An antibody Fv against a Thorsellia thiosulfate sulfurtransferase

The target is a thiosulfate sulfurtransferase from Thorsellia, or possibly one domain of it.

Target sequence: MTQEFKAIGIEEARKLIEEGAVLLDIRDIQTYQMIRHANALHLTNDSVSHYLTTLEFESPILIVCYHGHSSQNVAQFFAESGFSAVFSVNGGMTAWAQLFPDDCIEGSL

The site is largely helical, with hydrophobic V48, L52, V74 and F77 among polar N45, Q76 and S81 and acidic E80. L43, F57 and the N-terminus also contribute.

Starting Fv, numbered sequentially along each chain: VH: DVHLQESGPGLVKPSQSLSLTCYVTGYSITSDYFWTWIRQFPGNKLEWMGYISFNGKTSYNPSLKNRISITRDTSKNQFFLKLNSVTAEDTASYYCAARHRRSGGALAYWGQGTTLTVSS VL: QIVLTQSPAIMSASPGEKVTLTCSASSTVSLDLLYWYQQKPGSSPKLWIYSTSKLASGVPARFSGSGSGTSYSLTISSLEAEDGASYFCHQYSNGVYTFGGGTKLEIK

Folding the sequences together gives this model.
Amino acid sequence: MTQEFKAIGIEEARKLIEEGAVLLDIRDIQTYQMIRHANALHLTNDSVSHYLTTLEFESPILIVCYHGHSSQNVAQFFAESGFSAVFSVNGGMTAWAQLFPDDCIEGSL
Amino acid sequence: DVHLQESGPGLVKPSQSLSLTCYVTGYSITSDYFWTWIRQFPGNKLEWMGYISFNGKTSYNPSLKNRISITRDTSKNQFFLKLNSVTAEDTASYYCAARHRRSGGALAYWGQGTTLTVSS
Amino acid sequence: QIVLTQSPAIMSASPGEKVTLTCSASSTVSLDLLYWYQQKPGSSPKLWIYSTSKLASGVPARFSGSGSGTSYSLTISSLEAEDGASYFCHQYSNGVYTFGGGTKLEIK
Repeated sequence: MTQEFKAIGIEEARKLIEEGAVLLDIRDIQTYQMIRHANALHLTNDSVSHYLTTLEFESPILIVCYHGHSSQNVAQFFAESGFSAVFSVNGGMTAWAQLFPDDCIEGSL
Repeated sequence: DVHLQESGPGLVKPSQSLSLTCYVTGYSITSDYFWTWIRQFPGNKLEWMGYISFNGKTSYNPSLKNRISITRDTSKNQFFLKLNSVTAEDTASYYCAARHRRSGGALAYWGQGTTLTVSS
Repeated sequence: QIVLTQSPAIMSASPGEKVTLTCSASSTVSLDLLYWYQQKPGSSPKLWIYSTSKLASGVPARFSGSGSGTSYSLTISSLEAEDGASYFCHQYSNGVYTFGGGTKLEIK
């Protein structure tokens, strides 16, 4: 059954990004603009249909939130939509920005 | 357009199994959709029972996990519900429905429903 | 598992009135992925509003949806006789799809 996600740590998530995984950030727009991973795409109510349509089902998908809790629900949603390699990032952007600030950028896009 | 139609026996005795068929026309059950069973109890409460996906994988409501089985026959373009060990609490209208993998969870197509009564 | 609560179970209103139906979630609905279904007696449910605020095909413009987090609403700006139906909210979390208990809207 492929409807389950995996919760992973930030170092494993960084390795997957280097290997081409897509990083989706589910935090609100203000938090996302304040500081985010440089490679992050913003996943919102308005963008979810776009990513469900355009992302390859075999592509590794990482979901990140503020602390790593709400991202698990969204990761499960993507897994049940048929994506085969879906991950939630433990510690969220709070931990990521603290541990690896050079991965992150600030400001609006 | 996806079209769904339920068929079943109407009446089942307690402790037996209920079996329902969903006939799908207008679309292949091997493509794009999660083929879903939902029931509606007397008093109108809706309950998601489970699905079988376009790629043949299943997911079940945890409350039913030990009694439910959803299968399909791709050559007939049909999918099936089996619910074991029924009681009067399983009396409901049973719907098959379809969720597109790209819809974000929306159940866009529903059958007409079939009533199933569990009575001695 | 998120519990969706719709109160009251039965609501009455007259044509021309503004009507608001509510759906409360026991915890945050991720990405506001909340759906509404309309069901008339003798018929199956029909998708009415998806993703909180987007109208399904064929739904009259007098309907709107709003909300975020744990509090969601379906609003009919000027009630018409044909709007009498049961309305259900719906969401997905933790591998389970759940529905609210519904509100039956009766036309006076």

All structures and binding effects here are computed from modelled interfaces, not measured. Each variant is compared with the best design so far, the template. Binder residues are marked heavy or light; unmarked residues are the target's.

For heavy T58->L with light N94->S and G95->H, the predicted outcome is a loss of affinity. The original residues only graze the target: heavy T58 at M1, and the light CDR-L3 pair around N73, Q76 and E80. The variant has no reliable pose, so the cause is unclear.

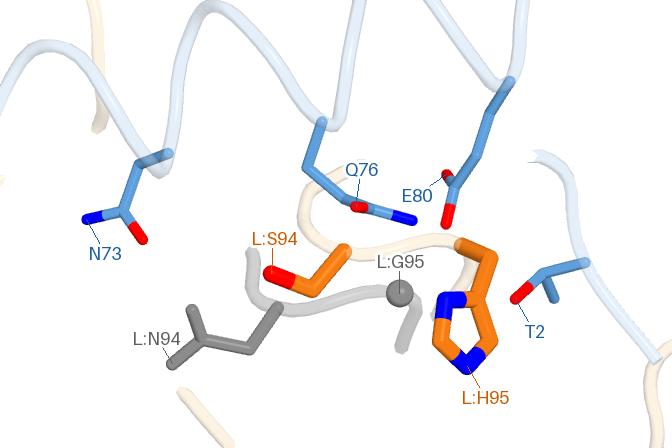
Light G95->H and N94->S near T2, N73, Q76 and E80, with old side chains gray, new ones orange and target residues blue. Dashes in these pictures mark polar contacts in a single prediction; the text follows the consensus of the predictions, so the two can differ.

Light L33->I is predicted to improve binding. In CDR-L1, leucine packs against F77, whereas isoleucine reaches V48 as well, as does light L31 now. The branch nearer the backbone probably fits this hydrophobic patch better, although light K54 and Y92 lose hydrogen bonds to N45 and E80, respectively. This becomes the template.

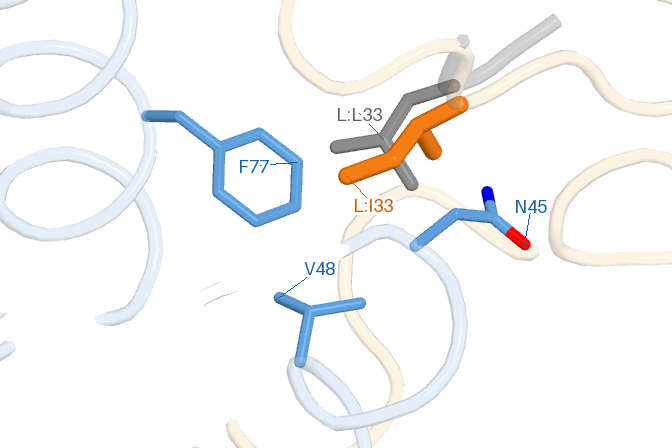
Light L33->I beside N45, V48 and F77.

The variant with heavy K57->N and light Y92->H is a far weaker predicted binder than the template. Light Y92 lies against Q76, F77 and E80 and hydrogen-bonds to Q76. Histidine keeps the F77 packing and bonds to E80, while heavy Y51 loses its own E80 bond. Heavy 57 is peripheral either way, so I suspect the smaller, more polar ring.

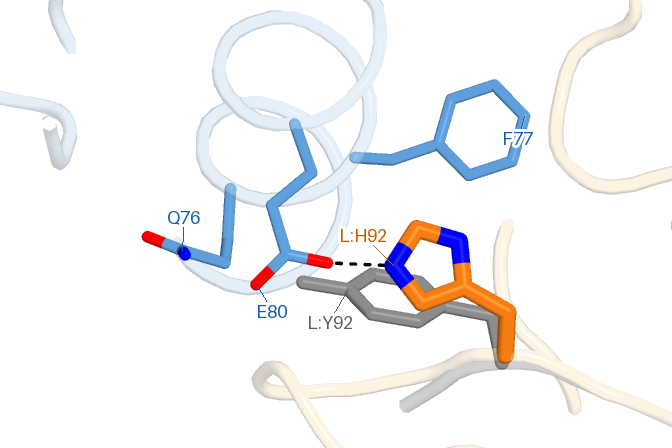
Light Y92->H beside Q76, F77 and E80.

In this binder, heavy G105->P with light T52->R and Y92->F boosts computed binding. Proline gives CDR-H3 a new contact with F77, and arginine in CDR-L2 packs against N45, which threonine only brushed. Phenylalanine still covers Q76, F77 and E80, without the Q76 hydrogen bond. The credit cannot be divided, and all three enter the template.

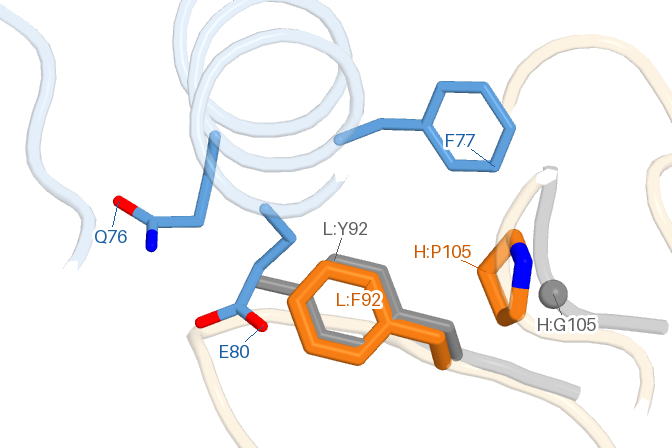
Light Y92->F and heavy G105->P beside Q76, F77 and E80.

It seems that heavy P105->G with light Y97->W, placed in the template, is favorable to predicted binding. The contacts explain little: glycine gives up the F77 packing, and tryptophan in CDR-L3 trades a hydrogen bond to E80 for glancing contact with F77 and E80. Light R52 does gain a hydrogen bond to N45. Both substitutions are kept, restoring the original heavy chain.

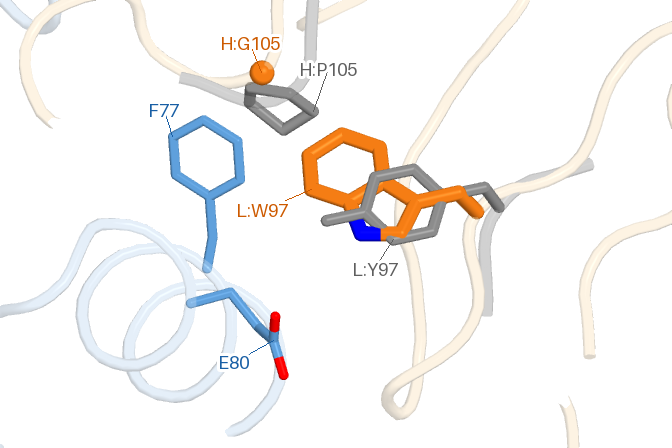
Light Y97->W and heavy P105->G near F77 and E80.

With heavy K57->R and G104->S, the prediction is lower affinity. In CDR-H2, lysine rests on T2, while arginine shifts to Q3 and hydrogen-bonds there. Heavy T58 gains backbone bonds to M1 and T2, and position 104 stays marginal. These contacts do not account for the loss, though CDR-H3 may need its glycine's flexibility.

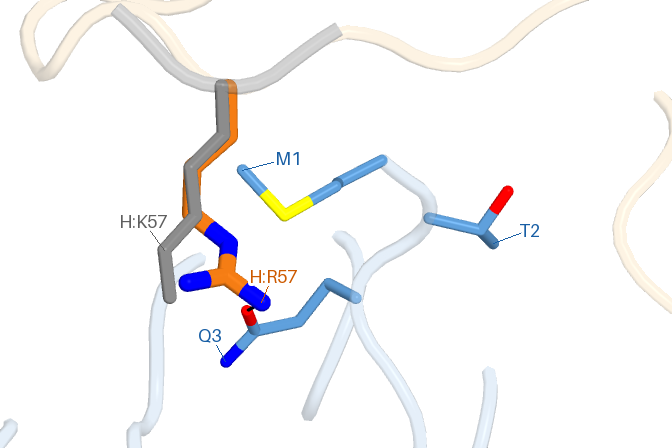
Heavy K57->R beside M1, T2 and Q3.

Heavy Y51->H with R101->M is expected to weaken binding. Histidine keeps the hydrogen bond to E80 but lacks tyrosine's packing. Methionine lies on F57 as arginine did, but cannot donate a hydrogen bond to the G82 backbone. Either loss could outweigh the new CDR-H2 bonds to T2, Q3 and E80.

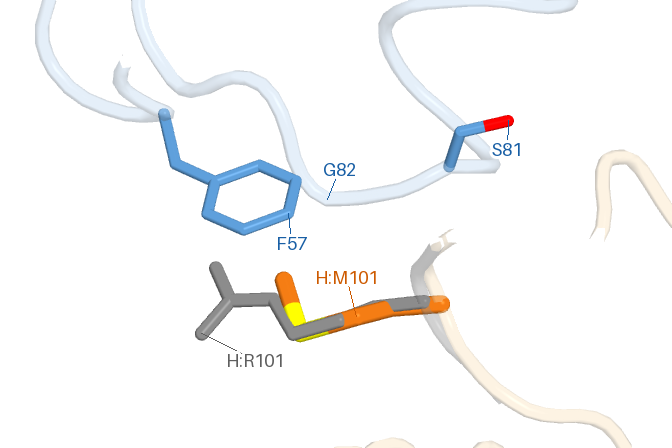
Heavy R101->M beside F57, S81 and G82.

The light S30->G and L31->Y variant is modelled as a much weaker binder. Light S30 makes little contact, but light L31 nestles against I26, L43 and V74 while its backbone bonds to N45. No dependable pose emerges. Tyrosine may be too large for that recess, or glycine may loosen the loop.

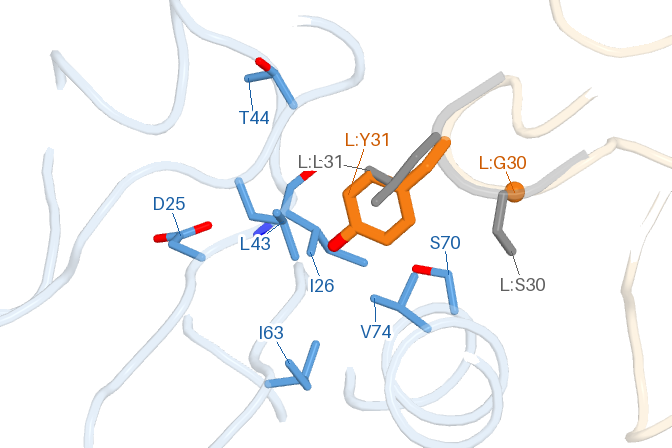
Light L31->Y and S30->G, laid onto the earlier design's pose, near I26, L43, T44 and V74.

Together, heavy R101->K and G104->P with light F92->Y sharply reduce predicted binding. Lysine keeps F57 but misses the G82 backbone, proline adds packing on L52 and F77, and tyrosine lets go of Q76. Heavy R99 also loses its salt bridge to E80, and heavy F34 and Y51 lose packing on S81 and E80, respectively. Proline may be distorting CDR-H3, but nothing isolates it.

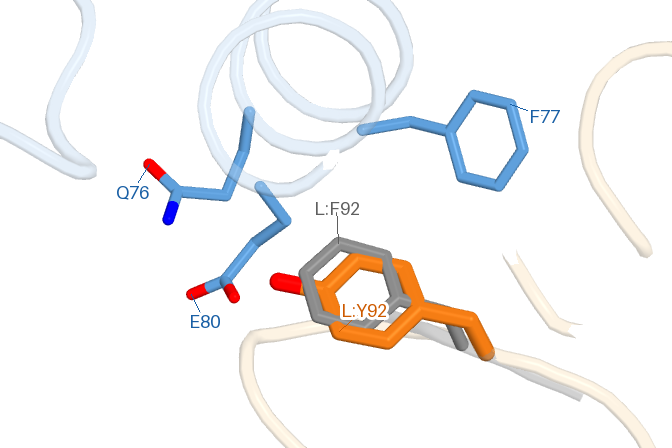
Light F92->Y beside Q76, F77 and E80.

Heavy R99->S appears unfavorable to computed binding. This CDR-H3 arginine forms a salt bridge with E80 and hydrogen-bonds to its backbone. Serine, short and neutral, makes no lasting contact, and heavy Y51 stops packing on E80. With no other substitution present, this suggests that the arginine anchors that part of the interface.

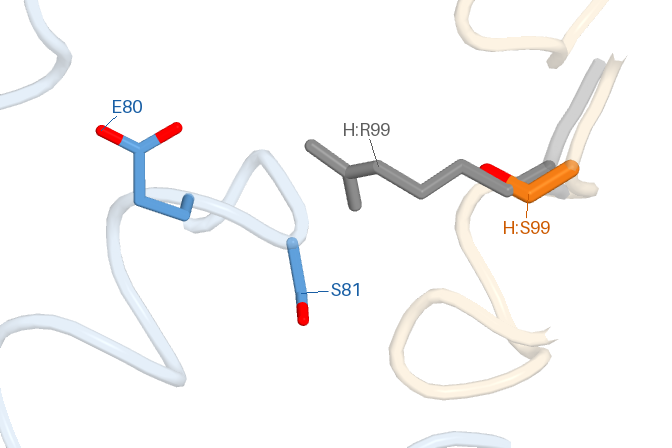
Heavy R99->S near E80 and S81.

For heavy R99->P, the predicted outcome is a large loss of affinity. The model finds no convincing pose. Like serine, proline cannot pair with E80, and its constrained backbone may also disturb the base of the loop.

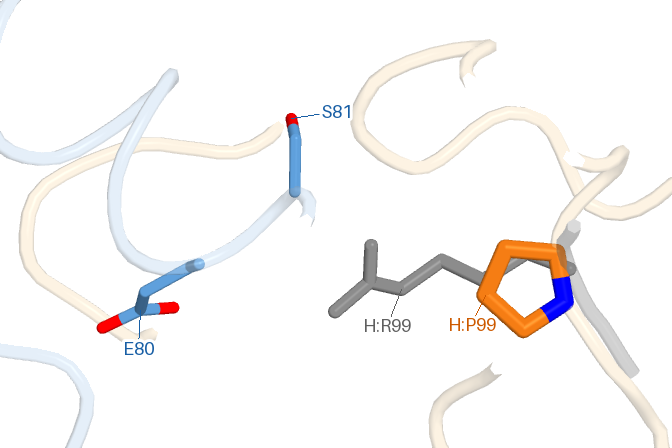
Heavy R99->P near E80 and S81.

Heavy Y51->S, R99->L and G104->I are predicted to weaken binding greatly. Neither serine nor leucine holds E80 as tyrosine and arginine did. Isoleucine adds packing on V48, L52 and F77, but light R52 loses its N45 bond and light F92 its Q76 contact. Extra hydrophobic contact apparently cannot replace the polar grip on E80.

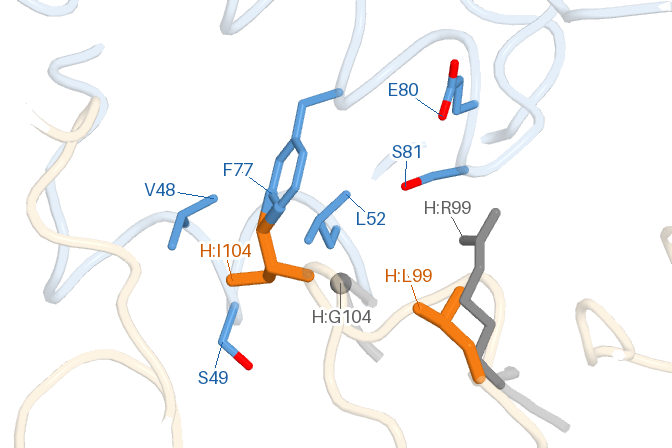
Heavy G104->I and R99->L near V48, L52, F77, E80 and S81.

The variant carrying heavy R102->F and light R52->T is a far weaker binder in the model. Heavy R102 packs on T53 and F57 and hydrogen-bonds to the L52 and L55 backbone, an arrangement suited to capping a helix end. Phenylalanine only packs, on L52 and T53. Threonine largely releases N45, and heavy R101 loses its G82 bond, so either substitution could be costly.

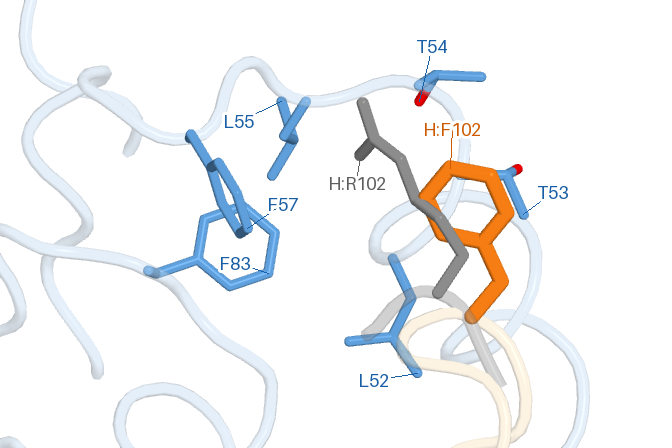
Heavy R102->F beside L52, T53, L55 and F57.

In this template, heavy F34->L with G104->T reduces predicted binding. The CDR-H1 phenylalanine covers E80 and S81, whereas leucine scarcely reaches E80. Threonine picks up V48 and heavy R101 gains bonds to S81, but heavy R99 loses the E80 backbone, light R52 its N45 bond and light F92 its Q76 contact. The loss of the flat ring, a crowded loop, or both may be responsible.

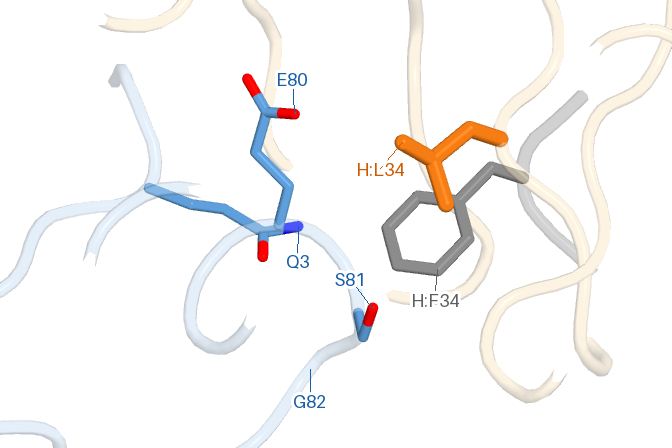
Heavy F34->L near Q3, E80, S81 and G82.

Light F92->H with W97->Y seems unfavorable to modelled binding. Histidine packs only on E80, giving up Q76 and F77, and tyrosine loses even tryptophan's faint contacts. Heavy F34 and Y51 also stop packing on E80. As with the earlier histidine here, the ring probably covers too little of the helix, though again it is not changed alone.

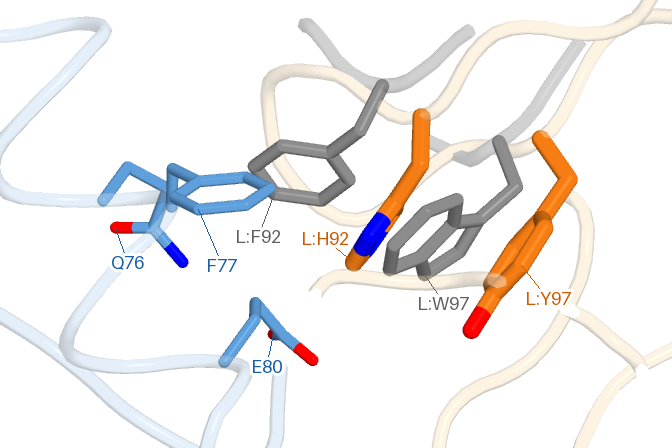
Light F92->H and W97->Y near Q76, F77 and E80.

With light F92->R, the prediction is a steep drop in affinity. Despite the acidic E80 nearby, the variant settles into no trustworthy pose. I infer that this position needs a flat ring across Q76, F77 and E80 more than a complementary charge.

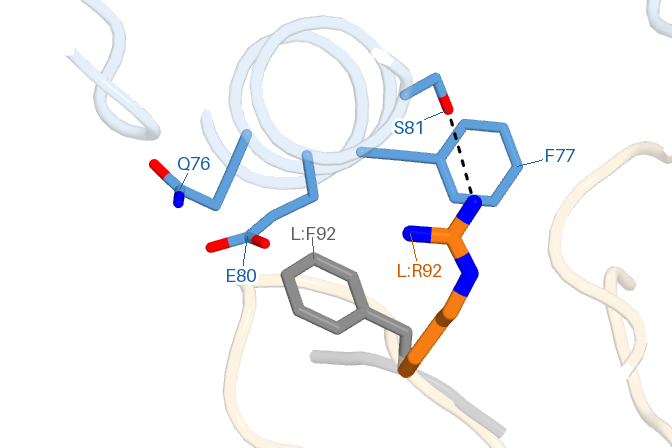
Light F92->R near Q76, F77, E80 and S81.

The best design overall carries light L33->I, T52->R, Y92->F and Y97->W with the starting heavy chain. It is predicted to bind far better than the start, with a confidently modelled interface.

Final sequence: VH: DVHLQESGPGLVKPSQSLSLTCYVTGYSITSDYFWTWIRQFPGNKLEWMGYISFNGKTSYNPSLKNRISITRDTSKNQFFLKLNSVTAEDTASYYCAARHRRSGGALAYWGQGTTLTVSS VL: QIVLTQSPAIMSASPGEKVTLTCSASSTVSLDILYWYQQKPGSSPKLWIYSRSKLASGVPARFSGSGSGTSYSLTISSLEAEDGASYFCHQFSNGVWTFGGGTKLEIK

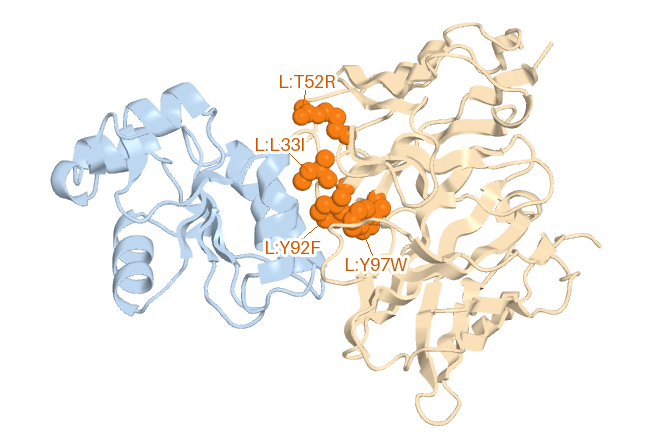
The final complex, with the target pale blue, the binder pale orange and side chains that differ from the start as orange spheres.

The predictions favor a binder that surrounds E80, with arginine at heavy 99 for the salt bridge and aromatic rings at heavy 34, heavy 51 and light 92. Isoleucine at light 33 suits V48 and F77, and leucine at light 31 fits against I26, L43 and V74. Arginines at heavy 101 and 102 combine packing on F57 with bonds to the target's backbone, while light S51, R52 and the CDR-L1 backbone hold N45. Tryptophan at light 97 belongs to a favored pair, for unclear reasons.

Single substitutions support light I33 and argue against serine or proline at heavy 99 and arginine at light 92. The other preferences rest on contacts and combined changes. These argue more tentatively against histidine at light 92, tyrosine at light 31, and replacing the glycine at heavy 104, where added packing comes with lost contacts elsewhere.